Biochemist: A phenylalanine juts from a loop of our target, an Actinomycetes 2'-5' RNA ligase, flanked by a glutamate and an arginine. Facing it is a 74-residue minibinder.

Target: MRTVGVSIAVPEPYFSQLREMRRAAGDPQADAVPPHVTLMPPTEVADGLIPAFTTHLHDVARDFAPFDMILRGTGTFRPTSPVVFVQLAQGVDSCEQLESAVRSGPIGRDLEFRYHPHVTIAHHVDDGALTHAFEVNKHYEAAFTVSEFHLYFQEDDGVWSPVEAFPLQG

Starting binder: MTFKEILIERLNKASAEISDGDAVTIEELEEKSIEELAESVFFLFENLDSVSDEHYELVEDWAKENGREDLIPR

Backbone model:
């Protein structure tokens, strides 16, 4: 068994900007978790299934074209979850379709709650820190082309290590 | 399962799915009042389109029976 994740990484200069937002909020995960949009959250997978899953991820990447993403403004899932994030102003439909394809393979899952693509900038901090992160970053904007997604393994120390990139070729 | 236990189970799962697997723990949710849990369920419905009609109606009925109609979204 190992824990895997699938996500879209945010490119520079926005990567460094978003990581600094998380660090400034006091989020202890700022250095362990790179800024990203999740396609598959941390999922335990039997080692024997990794080759089939990797093949599926290549198939997904083959079927989807690169697309534009715009990040704009802040949101929060409070009171349901104590997190502040940067919202997607463009690219939501592409993320939704991509997420659905990723979870429809050998590591299949049904969602009970609607997928909401976002970039976390504060979690595991108190409510005051969440509110501060929400307000100070509320005018943030970033725009870039998404051309790939990545498979990550979680190491024993909790650090997420990239394993393979999957270029969008649709 | 009790009413509170139903809400805790649903919110633990919802928080995990919307927050990248980083759930609000059962222990954290047990520390919350039923009113706080109900607000979280209403947030899911109003903002994330993420609560079944059955669970929404369950919390709505509880709110009406307990004089907490102020918690029900409009």
């Amino acid at each position: 068994m190992r824990t895997v994740g699938v996500s879209i990484a945010v490119p520079e200069p926005y990567f460094s900007q978003l990581r600094e937002m998380r660090r400034a909020a006091g989020d202890p995960q700022a250095d362990a978790v790179p800024p990203h949009v999740t396609l598959m959250p941390p999922t335990e997978v039997a080692d024997g299934l990794i080759p089939a899953f990797t093949t599926h991820l290549h198939d997904v990447a083959r079927d989807f074209a690169p697309f534009d993403m715009i990040l704009r403004g802040t949101g929060t899932f409070r009171p349901t979850s104590p997190v502040v994030f940067v919202q997607l102003a463009q690219g939501v439909d592409s993320c939704e379709q991509l997420e659905s394809a990723v979870r429809s393979g050998p590591i299949g899952r049904d969602l009970e709650f609607r997928y909401h693509p976002h970039v976390t900038i504060a979690h595991h901090v108190d409510d005051g820190a969440l509110t501060h992160a929400f307000e100070v970053n509320k005018h943030y904007e970033a725009a870039f082309t998404v051309s790939e997604f990545h498979l990550y393994f979680q190491e024993d120390d909790g650090v997420w290590s990239p394993v393979e990139a999957f270029p969008l070729q649709g | 399962m009790t009413f509170k236990e139903i809400l805790i189970e649903r919110l633990n799962k919802a928080s995990a799915e919307i927050s990248d697997g980083d759930a609000v723990t059962i222990e954290e949710l047990e520390e919350k009042s039923i009113e706080e849990l109900a607000e979280s369920v209403f947030f899911l419905f109003e903002n994330l389109d993420s609560v079944s009609d059955e669970h929404y109606e369950l919390v709505e009925d509880w709110a009406k029976e307990n004089g907490r109609e102020d918690l029900i979204p409009r």

How do they meet?

Structural biologist: All structures and binding changes here come from computer prediction, with nothing measured at the bench. Binder helix 1 lies against that phenylalanine, target F113, and the following loop reaches target T38, H123 and H124. Helix 3 covers the target loop around F77, P79 and T80. Each trial alters the working design, the best binder so far, and is compared with it.

Biochemist: In helix 3, S40 rests on target P79 and hydrogen-bonds to its backbone and to T80. What does S40G do?

Structural biologist: It is predicted to be advantageous, and enters the working design. Glycine keeps only the bond from its backbone to T80. Losing the side chain may let the helix sit more comfortably against the loop.

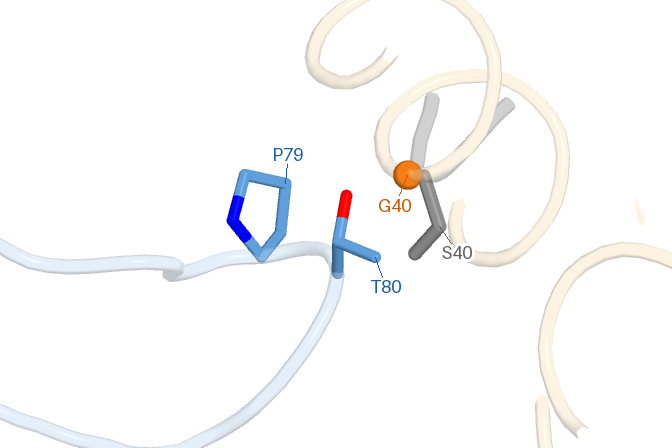
S40G is shown beside target P79 and T80, with the old side chain gray, the new residue orange and target residues blue. Only one of the repeated predictions is pictured each time, with dashes for its possible hydrogen bonds; the text counts only contacts that most of the models share.

Biochemist: And R10E with D53E? R10, in helix 1, forms a salt bridge with target E112 and touches F113; D53, in helix 4, has no steady contact.

Structural biologist: The pair is predicted to be severely damaging. E10 hardly reaches F113, and binder E17 loses its hydrogen bonds to that loop's backbone. Repulsion from E112 is plausible, though the substitutions are not separated.

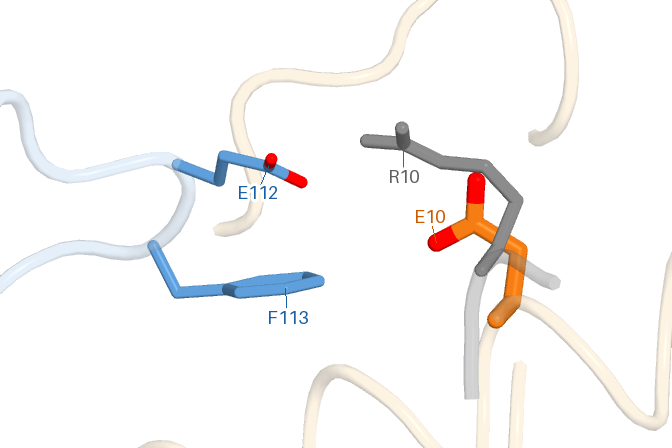
R10E is shown with target E112 and F113.

Biochemist: K13, in helix 1, leans on target E112 and F113, while F43, in helix 3, covers target F77, R78 and P79. What about K13R with F43I?

Structural biologist: This is predicted to be very damaging. No reliable bound arrangement emerges, so contacts cannot explain it. Isoleucine may be a poor replacement for the broad ring, but K13R could contribute.

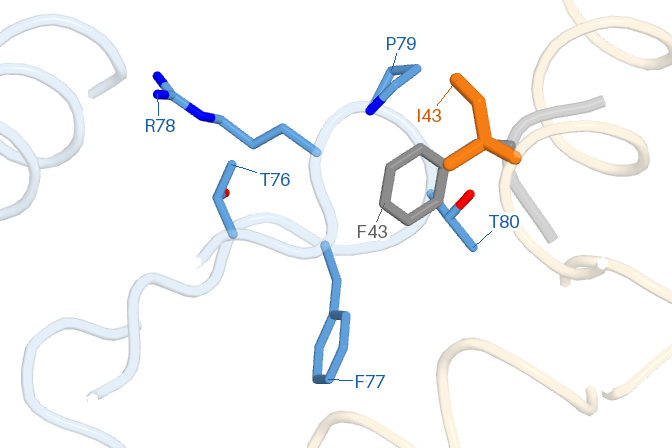
F43I is shown against target residues T76 through T80.

Biochemist: What if F43E alone replaces that ring?

Structural biologist: It is predicted to be strongly damaging. Glutamate retains only target P79, and binder D20 no longer nestles against target T38. This patch probably prefers a wide nonpolar face to a carboxylate, which is costly to take out of water.

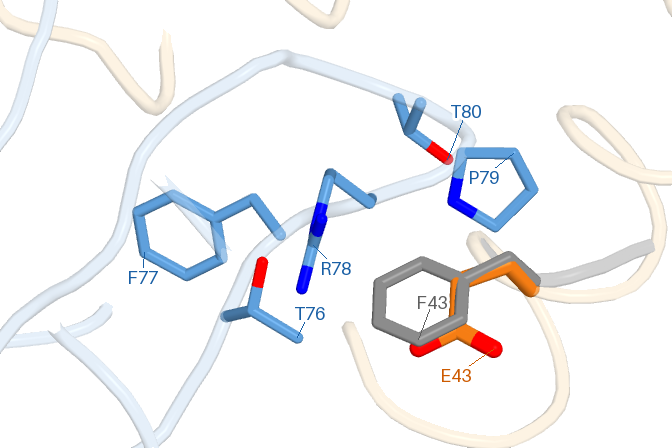
F43E is shown near target F77, R78 and P79.

Biochemist: A14 sits on target F113, beside binder K13, which also touches target E112. How do K13L and A14P fare?

Structural biologist: Together they are predicted to be severely damaging, and the binder cannot be placed with confidence. Proline lacks the backbone hydrogen-bond donor a helix needs and may distort helix 1, although the lysine's loss could also matter.

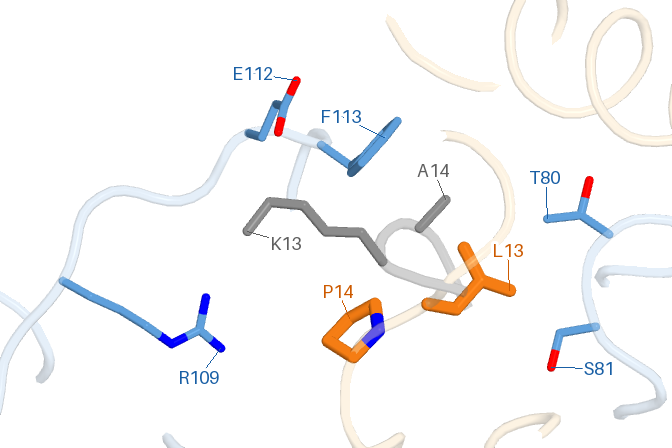
K13L and A14P are laid onto the earlier design's pose, near target R109, E112 and F113.

Biochemist: I18, ending helix 1, contacts target F77 and T80, and loop residue S50 touches target F113. What of I18L with S50D?

Structural biologist: The pair is predicted to be advantageous, and both are kept. L18 lies against target F77 and S81, its backbone bonding to H118, while D50 still meets F113. Binder L11, S15 and D20 gain contacts with target T80, S81 and H36, respectively, though some around E112 disappear. Leucine's different branching may reseat the helix, but neither substitution can claim the credit alone.

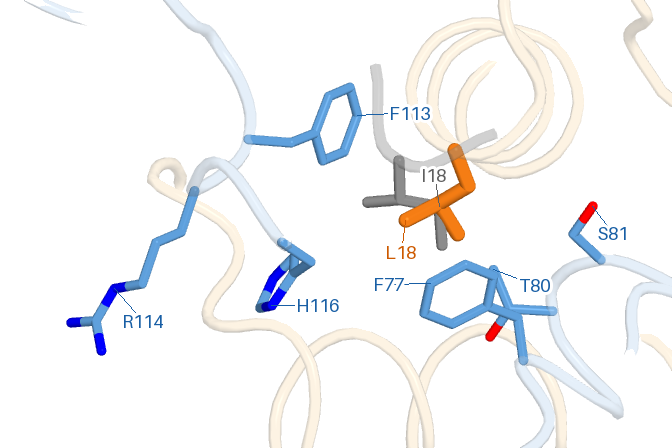
I18L is shown among target F77, T80, S81 and F113.

Biochemist: Loop residue D49 makes a salt bridge with target R114; H55, in helix 4, has no lasting target partner. What happens with D49G and H55L?

Structural biologist: They are predicted to be tolerated, with no real gain, so the working design stands. G49 only grazes R114. The bridge seems dispensable, perhaps because water competes for those charges.

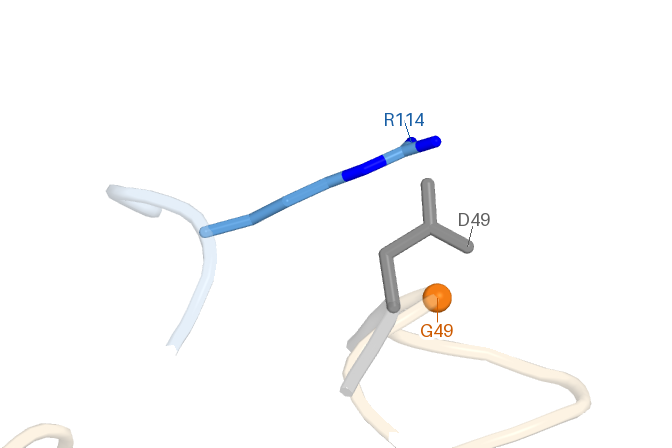
D49G is shown beside target R114.

Biochemist: In helix 3, N47 brushes target H116, while L48 fits against target F77, T80 and H116 and bonds to that histidine through its backbone. What about N47T with L48A?

Structural biologist: This trial is predicted to be damaging. The backbones of T47 and A48 bond to target H116 and R114, respectively, but the leucine's packing is gone. Alanine is probably too short for that space, though N47T may share responsibility.

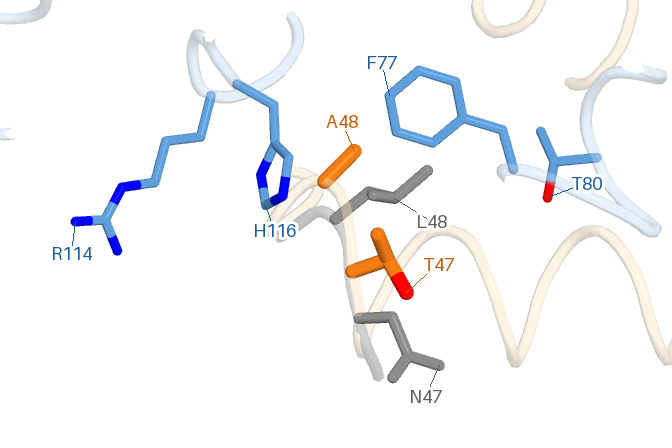
L48A and N47T are shown with target F77, T80, R114 and H116.

Biochemist: Suppose that leucine changes through L48Q, alongside S15T in helix 1, where serine touches target S81?

Structural biologist: The combination is predicted to be highly damaging, and yields no trustworthy complex to inspect. A polar amide may suit target F77 poorly, threonine may crowd the loop, or both.

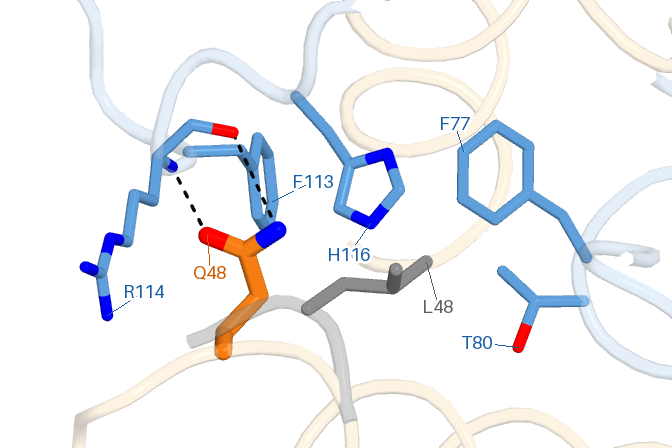
L48Q is shown near target F77, T80 and H116.

Biochemist: L11, in helix 1, rests against target T80. How does L11R do?

Structural biologist: It is predicted to be strongly damaging. Arginine bonds to the backbone of target P79, and binder K13 and D50 gain polar contacts, but binder L18, D20 and D22 lose contacts with target H118, P42 and Q29, respectively. Accommodating the long charged side chain may shift the binder.

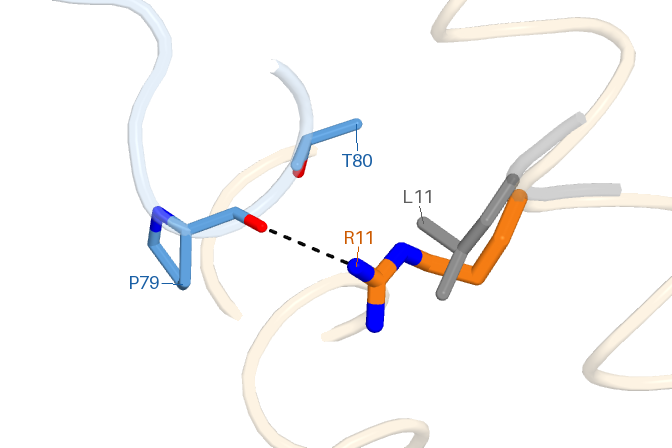
L11R is shown beside target P79 and T80.

Biochemist: L18 meets target F77, S81 and H118, and loop residue S19 hydrogen-bonds to S81. What about L18I with S19N?

Structural biologist: These substitutions are predicted to be damaging. N19 keeps the bond and reaches target H123, but I18 retains only F77. That fits a preference for leucine's shape, without isolating it.

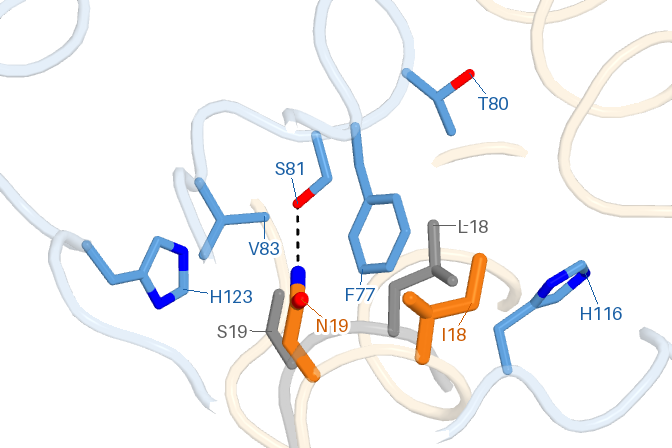
L18I and S19N are shown with target F77, S81 and H123.

Biochemist: R10 pairs with target E112 and touches F113, and D49 pairs with target R114. What do R10Y and D49G do together?

Structural biologist: They are predicted to be advantageous, and both join the working design. Y10 lies on F113 and G49 scarcely meets R114. Both old salt bridges go, but binder K13 now pairs with E112, and binder D50 rests against R114. Since D49G appears in an earlier neutral pair, aromatic packing by tyrosine is the likelier cause, though R10Y is not assessed alone.

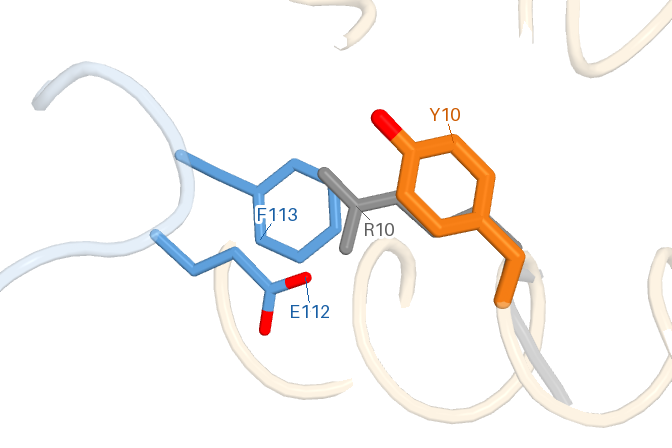
R10Y is shown with target E112 and F113.

Biochemist: K4, in helix 1, makes no stable target contact, and E39, in helix 3, just skims target P79. What about K4R with E39A?

Structural biologist: The pair is predicted to be tolerated, and is not adopted. Contacts are essentially unchanged, presumably because both positions lie outside the core interface.

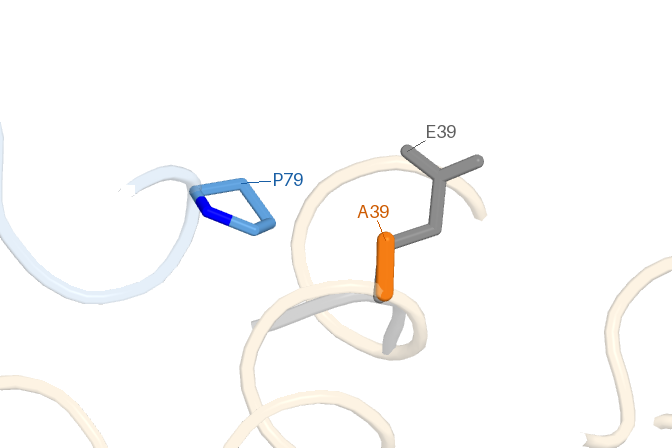
E39A is shown near target P79.

Biochemist: And E39A, at that edge, with S15T? S15 now only brushes target T80 and S81.

Structural biologist: That is predicted to be damaging. A39 still skims target P79, while T15 presses on T80 and S81 and binder L18 loses both. The added methyl group may displace the leucine.

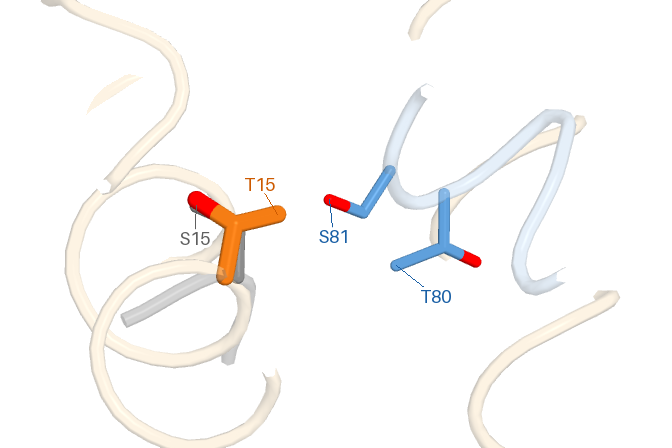
S15T is shown beside target T80 and S81.

Biochemist: What does E39A do by itself, given the glutamate's faint contact with target P79?

Structural biologist: Alone it is predicted to be tolerated, and the working design stays put. The contact remains faint. This points to S15T as the harmful member of the preceding pair.

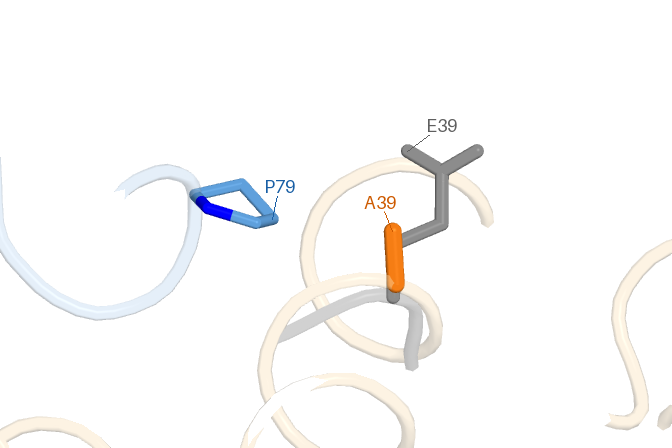
E39A is shown with target P79.

Biochemist: L18 sits against target F77, T80 and S81; D50 touches target F113 and R114 and bonds to the latter's backbone. What of L18K with D50Q?

Structural biologist: They are predicted to be severely damaging. K18 keeps F77 and bonds to the R114 backbone, but Q50 makes only glancing contacts, and binder E17 loses its salt bridge with target R109. Burying a charge, losing the aspartate's contacts, or both could be responsible.

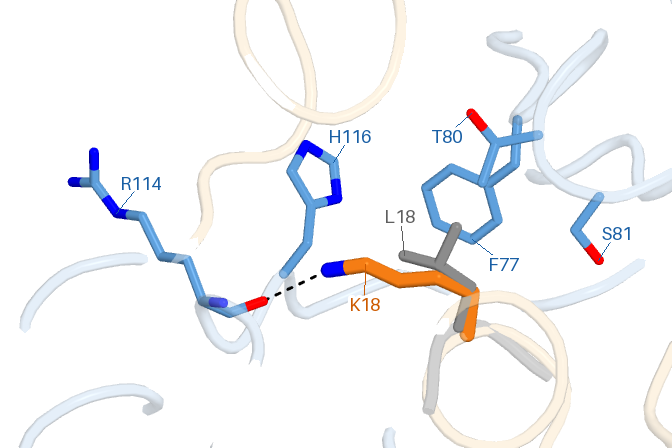
L18K is shown among target F77, T80, S81 and R114.

Biochemist: Y56, in helix 4, has no regular contact with the target. What about Y56F?

Structural biologist: It is predicted to be tolerated, and is not carried forward. Phenylalanine also stays clear of the target, so the hydroxyl seems irrelevant to the interface.

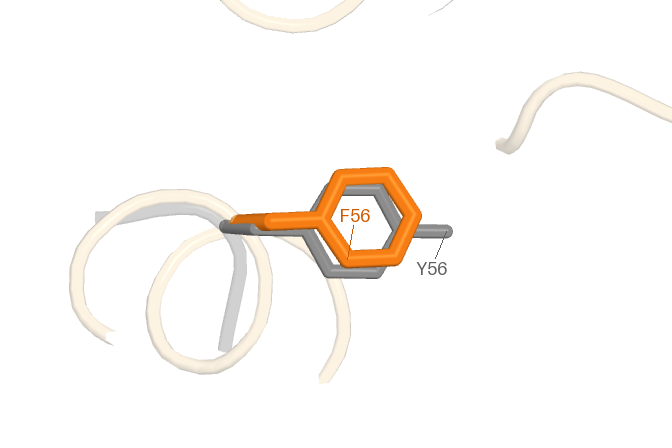
Y56F is shown with no target residue close enough to draw.

Biochemist: Which design comes out best overall?

Structural biologist: The one carrying R10Y, I18L, S40G, D49G and S50D. Together these are predicted to be strongly advantageous over the start, with a confidently modelled interface.

Its sequence: MTFKEILIEYLNKASAELSDGDAVTIEELEEKSIEELAEGVFFLFENLGDVSDEHYELVEDWAKENGREDLIPR

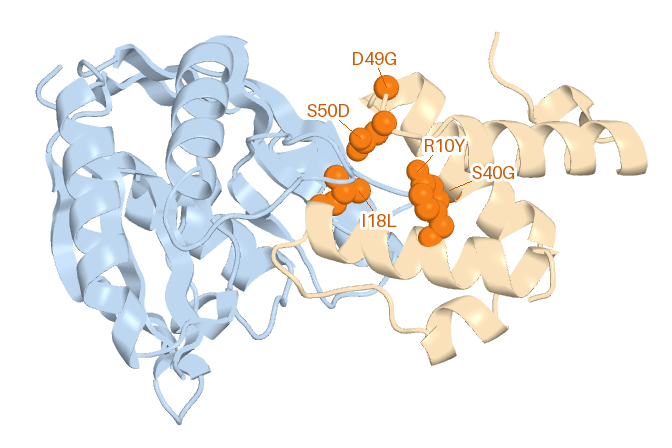
The whole final complex is shown with the target pale blue, the binder pale orange and side chains that differ from the start as orange spheres.

Biochemist: So what does this target want from a binder?

Structural biologist: The predictions favor nonpolar cover for its two loop phenylalanines. Target F77 takes an aromatic ring at binder position 43 and leucines at 18 and 48. Target F113 is surrounded by binder Y10, K13, A14, E17 and D50, with K13 and E17 also pairing with target E112 and R109. Beside target T80 and S81, small residues are favored: glycine at binder position 40 and serine at 15. Binder S19, D20 and D22 add hydrogen bonds, though their individual worth is untested.

The predictions argue against glutamate at binder position 43, arginine at 11 and threonine at 15. Less certainly, because the evidence comes from paired substitutions, they discourage an acid at 10, proline at 14, lysine at 18, and a small or polar residue at 48. Overall, they favor a close fit around the two rings over keeping every salt bridge.